The target is a bacterial core-binding (CB) domain-containing protein, and the binder is a nanobody.

Target sequence: MSPTELERYHRLYELHLTNLTLQGKRPATIDAYSRAVRRISEFFDRSPDTLSTTDLKNFFASLISTHSWSTVKLDRSGLQFFYCHTLNY

Starting binder sequence: DVQLVESGGGVVQPGGSLRLSCVASGYAVSELTMGWYRQAPGKEREKVAHIEEDGTPYYADSAKGRFTISRDESKNTVYLQMNSLRPEDTAAYYCRAMDYRGHLEYWGQGTLVTVSS

Residues are numbered sequentially along each chain, not by an antibody scheme. Every structure and every effect on binding below comes from a structure prediction model's scoring of the interface; nothing was measured in a lab.

The first mutant combines T33→N in the binder's CDR1 with Y100→F in CDR3. The starting design has no trusted placement on the target, so there are no reliable contacts to list for T33 or Y100. The pair T33→N and Y100→F is likely, relative to the running best, beneficial for binding the target. N33 now rests against target E42, while F100 packs on target R38 and hydrogen-bonds to it through its own backbone. Losing the tyrosine hydroxyl may help the ring settle, though the two changes weren't separated. Both are carried forward.

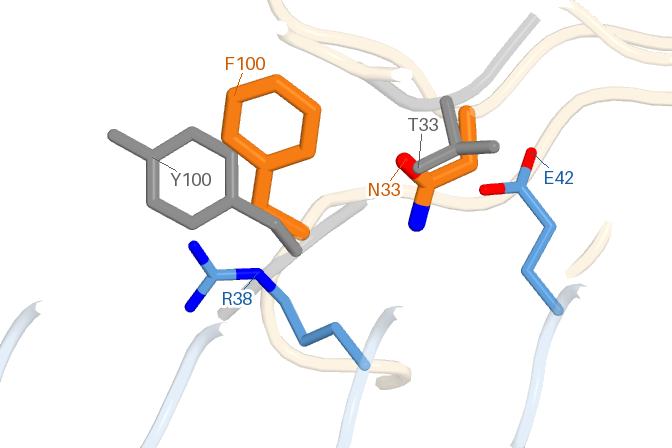
Close-up of T33→N and Y100→F, with the old side chains in gray, the new ones in orange and target residues R38 and E42 in blue. In every panel, a dashed line is a polar contact in that particular model; some don't hold up in repeat predictions, and the text doesn't count them.

The next mutant takes N33→Q and M34→L in CDR1 plus R101→K in CDR3. Before the change, N33 packs on target E42, M34 only grazes E42, and R101 lies against target Y13. Binding of the binder after these substitutions is predicted to be much better than that of the running best. Q33 keeps E42 and adds a side-chain hydrogen bond to the backbone of R38; L34 and K101 touch what their predecessors touched. F100 loses its backbone hydrogen bond to R38. Glutamine's extra length is a plausible reason for the new bond, but the gain belongs to the trio, and all three stay.

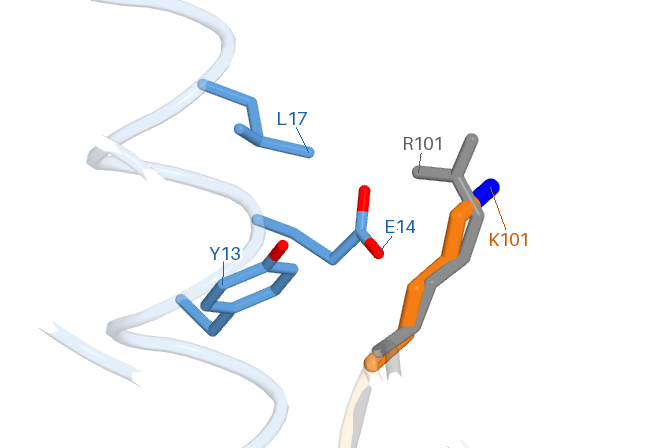
Close-up of R101→K near target residues Y13, E14 and L17.

Now R96→L and G102→S, both in CDR3. R96 forms a salt bridge with target D45, and G102 lightly touches L6, Y9 and H10. The R96→L, G102→S variant is predicted to be a much weaker binder than the running best. The model no longer settles on a trustworthy placement, so no new contacts can be read. Leucine has no charge to pair with D45, which probably hurts; the serine's share is unknown. The running best keeps R96 and G102.

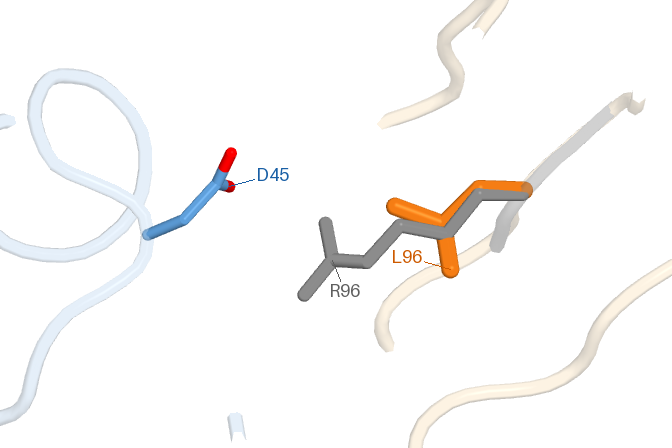
Close-up of R96→L, laid onto the earlier design's pose, beside target D45.

This mutant pairs T56→E in CDR2 with E105→L in CDR3. T56 packs on target H67, and E105 makes only slight contact with M1 and L6. Together, T56→E and E105→L are likely, relative to the running best, strongly detrimental to binding the target. Again there is no dependable interface to inspect. One guess is that the larger, charged glutamate doesn't suit the spot where threonine sat against H67. Neither substitution is kept.

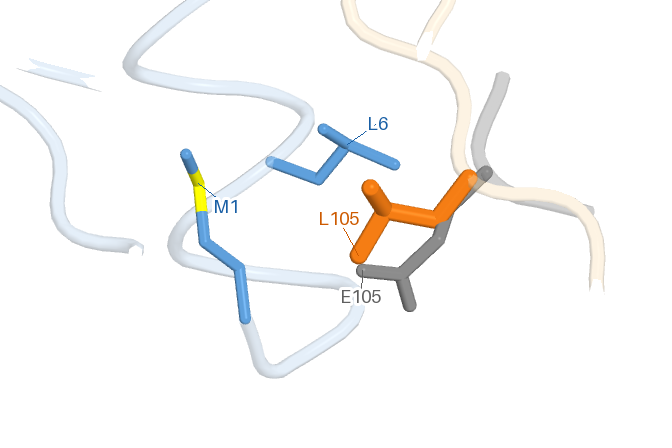
Close-up of E105→L, laid onto the earlier design's pose, near target residues M1 and L6.

Next come L34→A in CDR1 with D54→R and Y58→R in CDR2. L34 brushes target E42, D54 forms a salt bridge with R39, and Y58 packs on F43. Binding of the binder after this triple change is predicted to be far worse than that of the running best. The placement becomes unreliable. D54→R likely contributes, since it swaps an attractive charge for one that repels R39, but the three effects can't be untangled. The running best is unchanged.

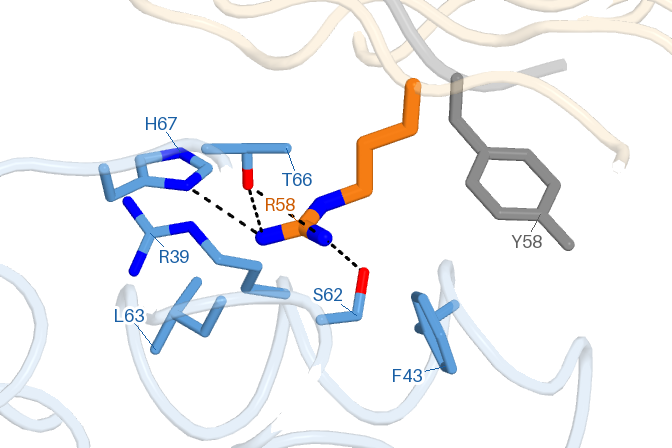
Close-up of Y58→R around target residues R39, F43, S62, L63, T66 and H67.

Here E52→D in CDR2 is joined by H103→F in CDR3. E52 packs on target R39, forms a salt bridge with it and hydrogen-bonds to H67; H103 packs on H10. The E52→D, H103→F variant is modelled as a much weaker binder than the running best. No convincing docked arrangement remains. Aspartate keeps the negative charge but is shorter, so it may not reach what glutamate reached. E52 and H103 stay in place.

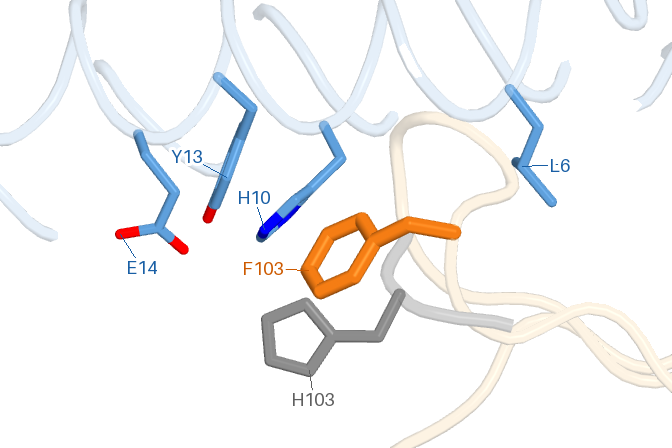
Close-up of H103→F, laid onto the earlier design's pose, near target residues L6, H10, Y13 and E14.

The following mutant has T56→S in CDR2 and M98→S in CDR3. T56 sits against target H67, and M98 packs on L6. T56→S with M98→S is likely, relative to the running best, highly detrimental to binding the target. The predicted interface can't be trusted in any detail. Serine is small and polar, so it probably offers L6 far less hydrophobic contact than methionine does, although T56→S could also play a part. Both are dropped.

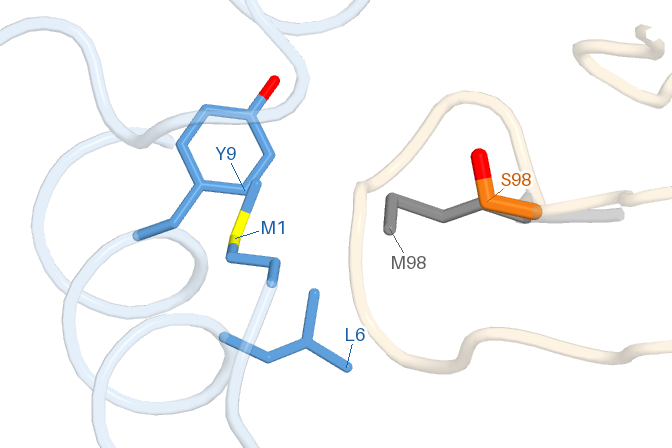
Close-up of M98→S near target residues M1, L6 and Y9.

In CDR3, F100→I and G102→L are tried together. F100 packs on target R38, while G102 has light contact with L6, Y9 and H10. Binding of the binder after F100→I and G102→L is expected to be far worse than that of the running best. The model can't place this variant with confidence. Isoleucine lacks the flat aromatic ring that phenylalanine lays against R38, a likely handicap; G102→L may add its own. The running best keeps F100 and G102.

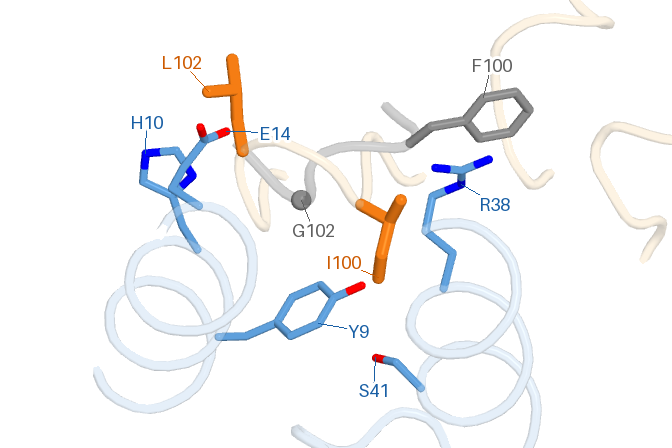
Close-up of F100→I and G102→L, laid onto the earlier design's pose, near target residues Y9, H10, E14, R38 and S41.

Another mutant makes Q33→T, L34→M and F100→Y, which restores the starting residues at all three positions and leaves K101 as the only difference from the starting design. Q33 packs on target E42 and hydrogen-bonds to the backbone of R38, L34 skims E42, and F100 packs on R38. This variant is predicted to be a much weaker binder than the running best. The trusted placement disappears, so K101 alone doesn't account for the earlier gains. Threonine's lack of glutamine's long amide side chain may be part of it. The running best stands.

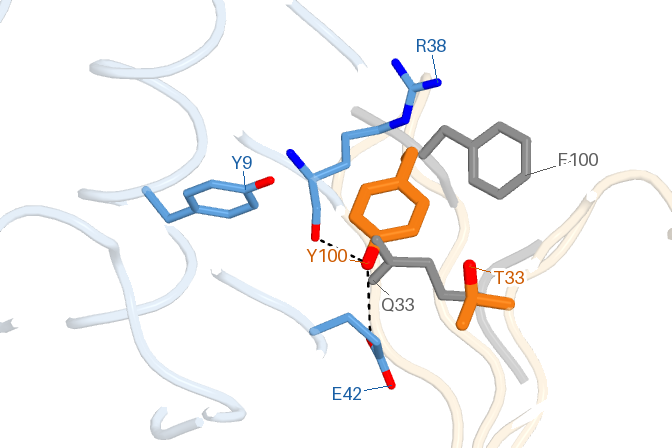
Close-up of Q33→T and F100→Y near target residues Y9, R38 and E42.

Two CDR2 substitutions follow: I51→R and T56→I. I51 just touches target E42, and T56 packs on H67. I51→R plus T56→I is likely, relative to the running best, detrimental to binding the target. This time the interface remains readable. R51 still only touches E42 in passing, and I56 still packs on H67. Elsewhere H103 gains a hydrogen bond to H10, but Q33 loses the one to the backbone of R38, which may explain the drop. Neither change is adopted.

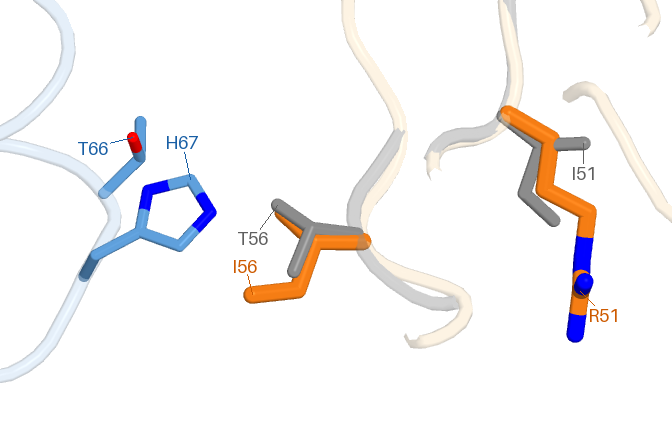
Close-up of I51→R and T56→I near target residues T66 and H67.

This mutant joins D54→E in CDR2 to F100→Y and K101→E in CDR3. D54 forms a salt bridge with target R39, F100 packs on R38, and K101 lies on Y13. Binding of the binder after these three substitutions is predicted to be far worse than that of the running best. No reliable pose comes back. D54→E preserves the negative charge, so loss of charge there can't be the cause, and the contacts don't single out another. All three are discarded.

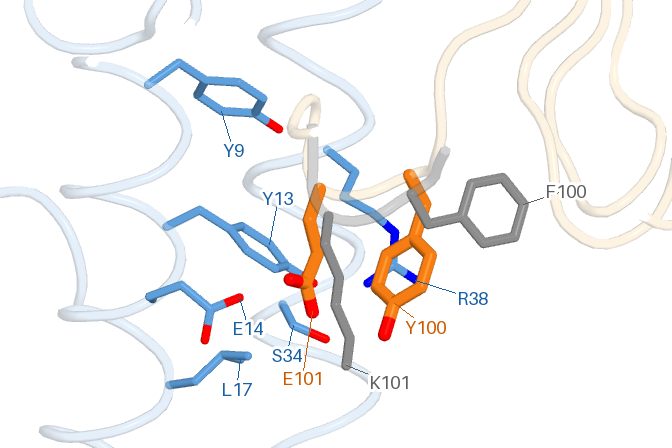
Close-up of F100→Y and K101→E, laid onto the earlier design's pose, near target residues Y9, Y13, E14, L17, S34 and R38.

Next, Q33→R in CDR1, I51→S in CDR2 and G102→N in CDR3. Q33 packs on target E42 and bonds to the backbone of R38, I51 has marginal contact with E42, and G102 lightly meets L6, Y9 and H10. The triple variant is computed to be a much weaker binder than the running best. Its position on the target is too uncertain to interpret. Arginine may be unwelcome at 33 because it brings positive charge toward R38, but the other two substitutions could matter as much. The running best is retained.

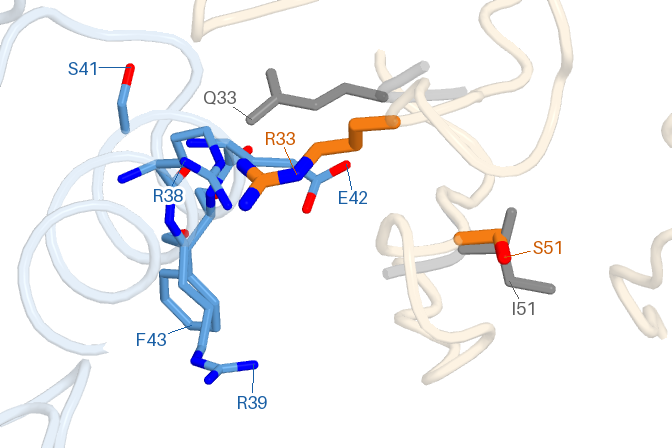
Close-up of Q33→R and I51→S, laid onto the earlier design's pose, near target residues R38, R39, S41, E42 and F43.

Positions 52 and 103 come up again, now as E52→Q and H103→G. E52 has its salt bridge and packing with target R39 plus a hydrogen bond to H67, and H103 packs on H10. E52→Q with H103→G is likely, relative to the running best, highly beneficial for binding the target. Q52 gives up the E52 contacts, packs on E42 and hydrogen-bonds through its side chain to the backbone of F43. G103 makes only faint contact with L6 and H10. Q33 switches its bond from the backbone of R38 to that of E42, and the backbone of E53 also bonds to E42, despite the like charges nearby. K47's bond to the backbone of E42 and H50's packing on E42 are lost. A neutral glutamine probably sits beside E42 more easily than a glutamate would. Both substitutions are carried forward, their separate shares unknown.

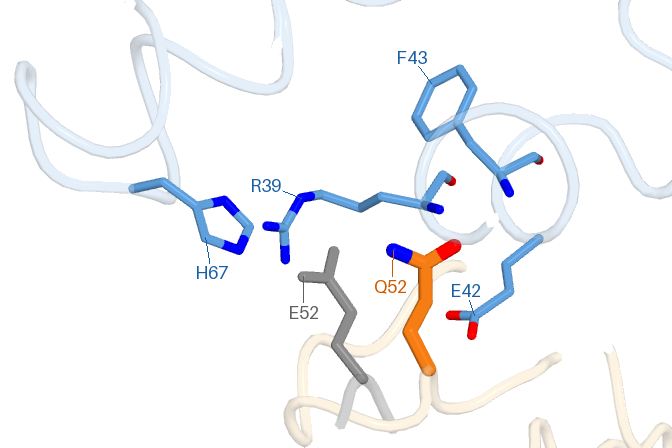
Close-up of E52→Q near target residues R39, E42, F43 and H67.

On this updated background, T56→H in CDR2 is combined with F100→N in CDR3. T56 packs on target T66 and H67; F100 packs on Y9, R38, S41 and E42, with a backbone hydrogen bond to Y9. Binding of the binder after T56→H and F100→N is predicted to be far worse than that of the running best. H56 actually gains hydrogen bonds, to H67 and to the backbone of T66. N100 packs only on R38, its backbone now bonded to Y13, and the whole pose shifts, costing Q52 its contacts with E42 and F43. Small, polar asparagine likely can't replace the phenylalanine's packing. Neither is kept.

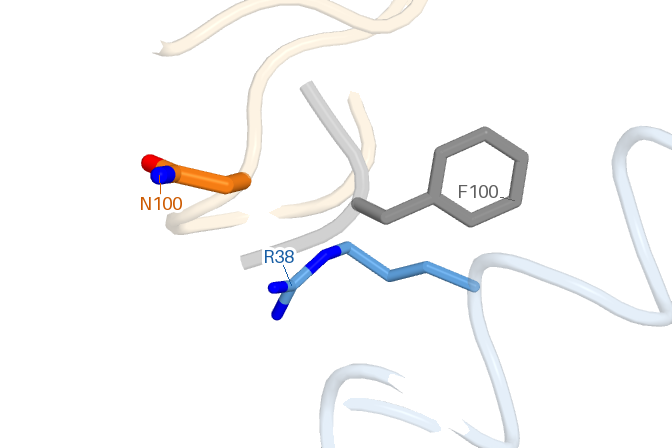
Close-up of F100→N near target R38, with the old binder laid onto the new pose.

The next mutant carries E53→V in CDR2 with G103→F and E105→L in CDR3. E53 forms a salt bridge with target R38, and it packs on E42 and bonds to it through its backbone; G103 and E105 have only slight contacts, with L6 and H10 and with M1 and L6. This variant is predicted to be a much weaker binder than the running best. V53 keeps the E42 contacts but, being uncharged, loses the salt bridge, a likely cost. F103 packs on Y9, H10 and Y13, yet F100 comes off R38, T56 off H67, and K101 loses its backbone bond to H10. K47's new salt bridge with D45 evidently doesn't compensate. The running best remains.

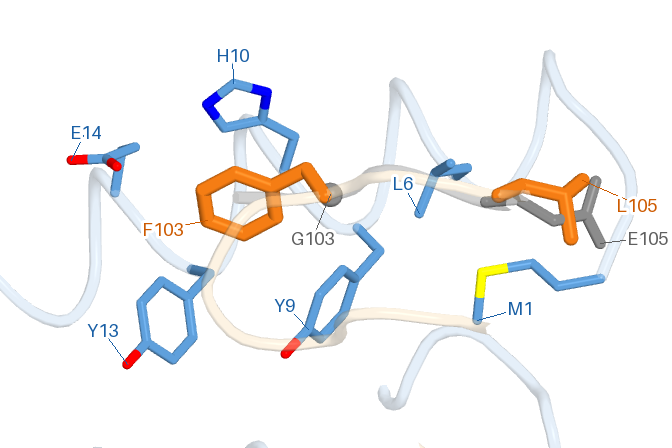
Close-up of G103→F and E105→L near target residues M1, L6, Y9, H10, Y13 and E14.

T56→V and G103→R come next. T56 packs on target T66 and H67, and G103 scarcely meets L6 and H10. T56→V and G103→R are likely, relative to the running best, strongly detrimental to binding the target. V56 keeps H67 but loses T66, while R103 packs on H10. Q33 swings back to the backbone of R38, and Q52 loses both E42 and F43. Arginine's bulk in place of glycine may disturb the fit, though T56→V isn't cleared. Both are rejected.

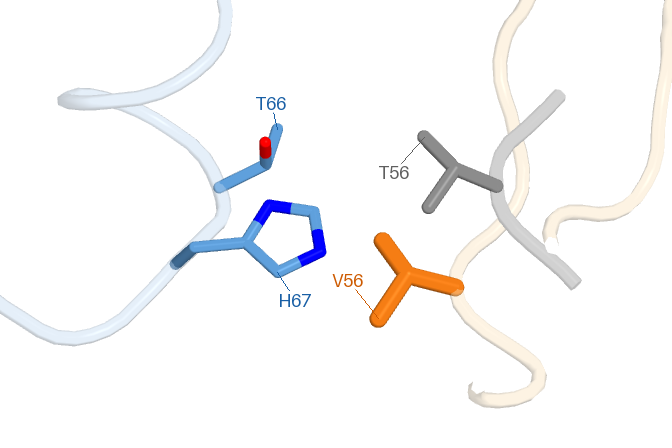
Close-up of T56→V near target residues T66 and H67.

A CDR3 triple follows: F100→Y, G103→H and E105→L. F100 packs on target Y9, R38, S41 and E42 and bonds to Y9 through its backbone; G103 and E105 contribute little contact. Binding of the binder after this triple is modelled as far worse than that of the running best. Y100 holds only R38, H103 packs on H10, and L105 touches M1 and L6 as faintly as E105 did. The backbone bonds from E53 to E42 and from K101 to H10 also go. The added hydroxyl may suit this packed spot poorly. Nothing is carried forward.

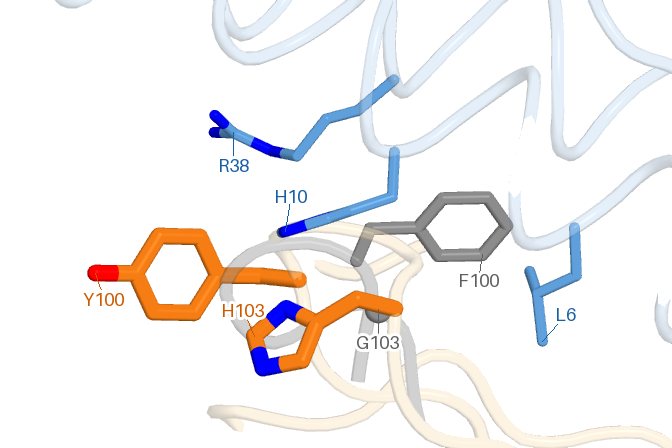
Close-up of F100→Y and G103→H near target residues L6, H10 and R38, with the old binder laid onto the new pose.

Now Y58→W in CDR2 with K101→R in CDR3. Y58 packs on target F43; K101 packs on R38 despite the like charge and has a backbone bond to H10. The Y58→W, K101→R variant is predicted to be no different from the running best in binding. W58 finds no lasting contact, and R101 stays by R38 but loses the bond to H10. T56 also loses T66. A new salt bridge between K47 and target D45 may offset these losses. With no clear gain, the running best keeps Y58 and K101.

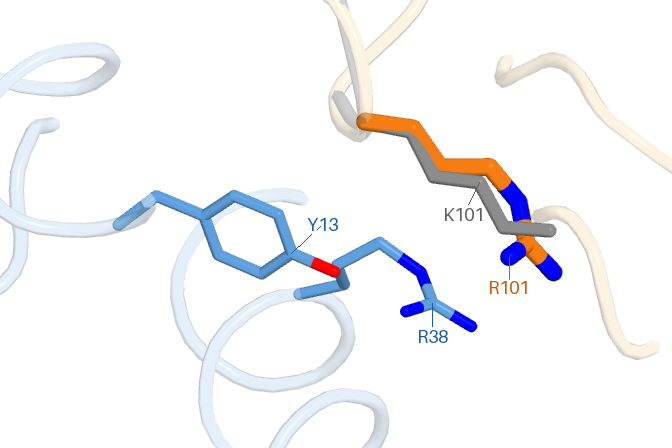
Close-up of K101→R near target residues Y13 and R38.

This mutant has F100→K and L104→K, both in CDR3. F100 has the broad packing on target Y9, R38, S41 and E42 and the backbone bond to Y9, while L104 barely reaches L6. F100→K with L104→K is likely, relative to the running best, highly detrimental to binding the target. K100 packs only on R38, where two positive charges now sit close together, a probable penalty. K104 changes little locally. Q33 returns to the backbone of R38, and Q52 again loses E42 and F43. Neither lysine is accepted.

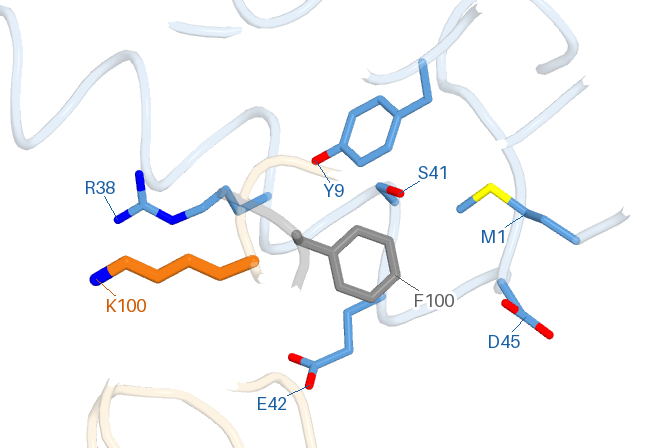
Close-up of F100→K near target residues M1, Y9, R38, S41, E42 and D45.

The overall best is therefore the design from the E52→Q, H103→G mutant. It differs from the start by T33→Q, M34→L, E52→Q, Y100→F, R101→K and H103→G, and is predicted to bind far better than the starting design.

Final binder sequence: DVQLVESGGGVVQPGGSLRLSCVASGYAVSELQLGWYRQAPGKEREKVAHIQEDGTPYYADSAKGRFTISRDESKNTVYLQMNSLRPEDTAAYYCRAMDFKGGLEYWGQGTLVTVSS

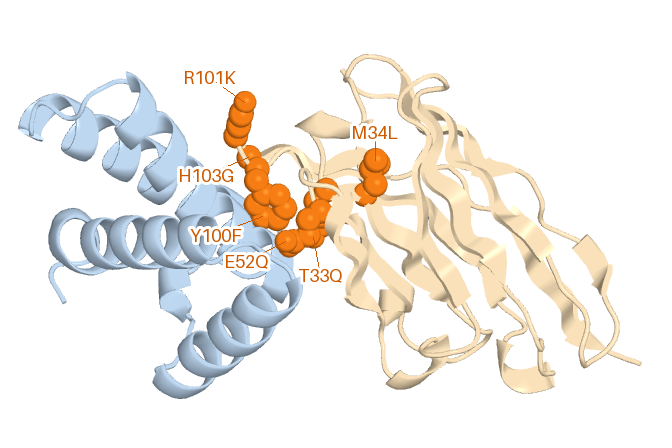
The whole final complex, with the target in pale blue, the binder in pale orange and the side chains that differ from the start shown as orange spheres.

What the predictions favor for this target is a binder built around the stretch from R38 to D45, with CDR3 also reaching L6, Y9 and H10. Position 100 wants phenylalanine: tyrosine, isoleucine, asparagine and lysine all appear only in losing mutants once it is in place, though never alone. Position 33 favors glutamine, long enough to bond to the target's backbone at R38 or E42; threonine and arginine fare badly in combination. At 52, glutamine beside E42 looks better than glutamate, and the shorter aspartate looks poor.

Charge matters at the edges. Keep R96 for D45, D54 for R39 and E53 for R38; every mutant that alters one of them is predicted to be much weaker, even the one with D54→E, but each carries other changes too. Position 101 seems to accept lysine or arginine, while glutamate appears only in a failing mutant.

Keep M98 against L6 and T56 against T66 and H67. None of the replacements tried at 56 comes with a gain, even those that keep or add contacts. Leave 102 and 103 as glycine: larger residues at either don't help in the final background or the one before it, with the caveat that none was tested alone. E105→L is best avoided, although its own effect is never isolated. Y58 is less clear, since tryptophan is tolerated alongside K101→R but arginine sits in a losing trio.

The broader lesson is that a new contact isn't automatically a gain. Several substitutions pack more heavily on the target, yet the surrounding interface loosens and predicted binding falls.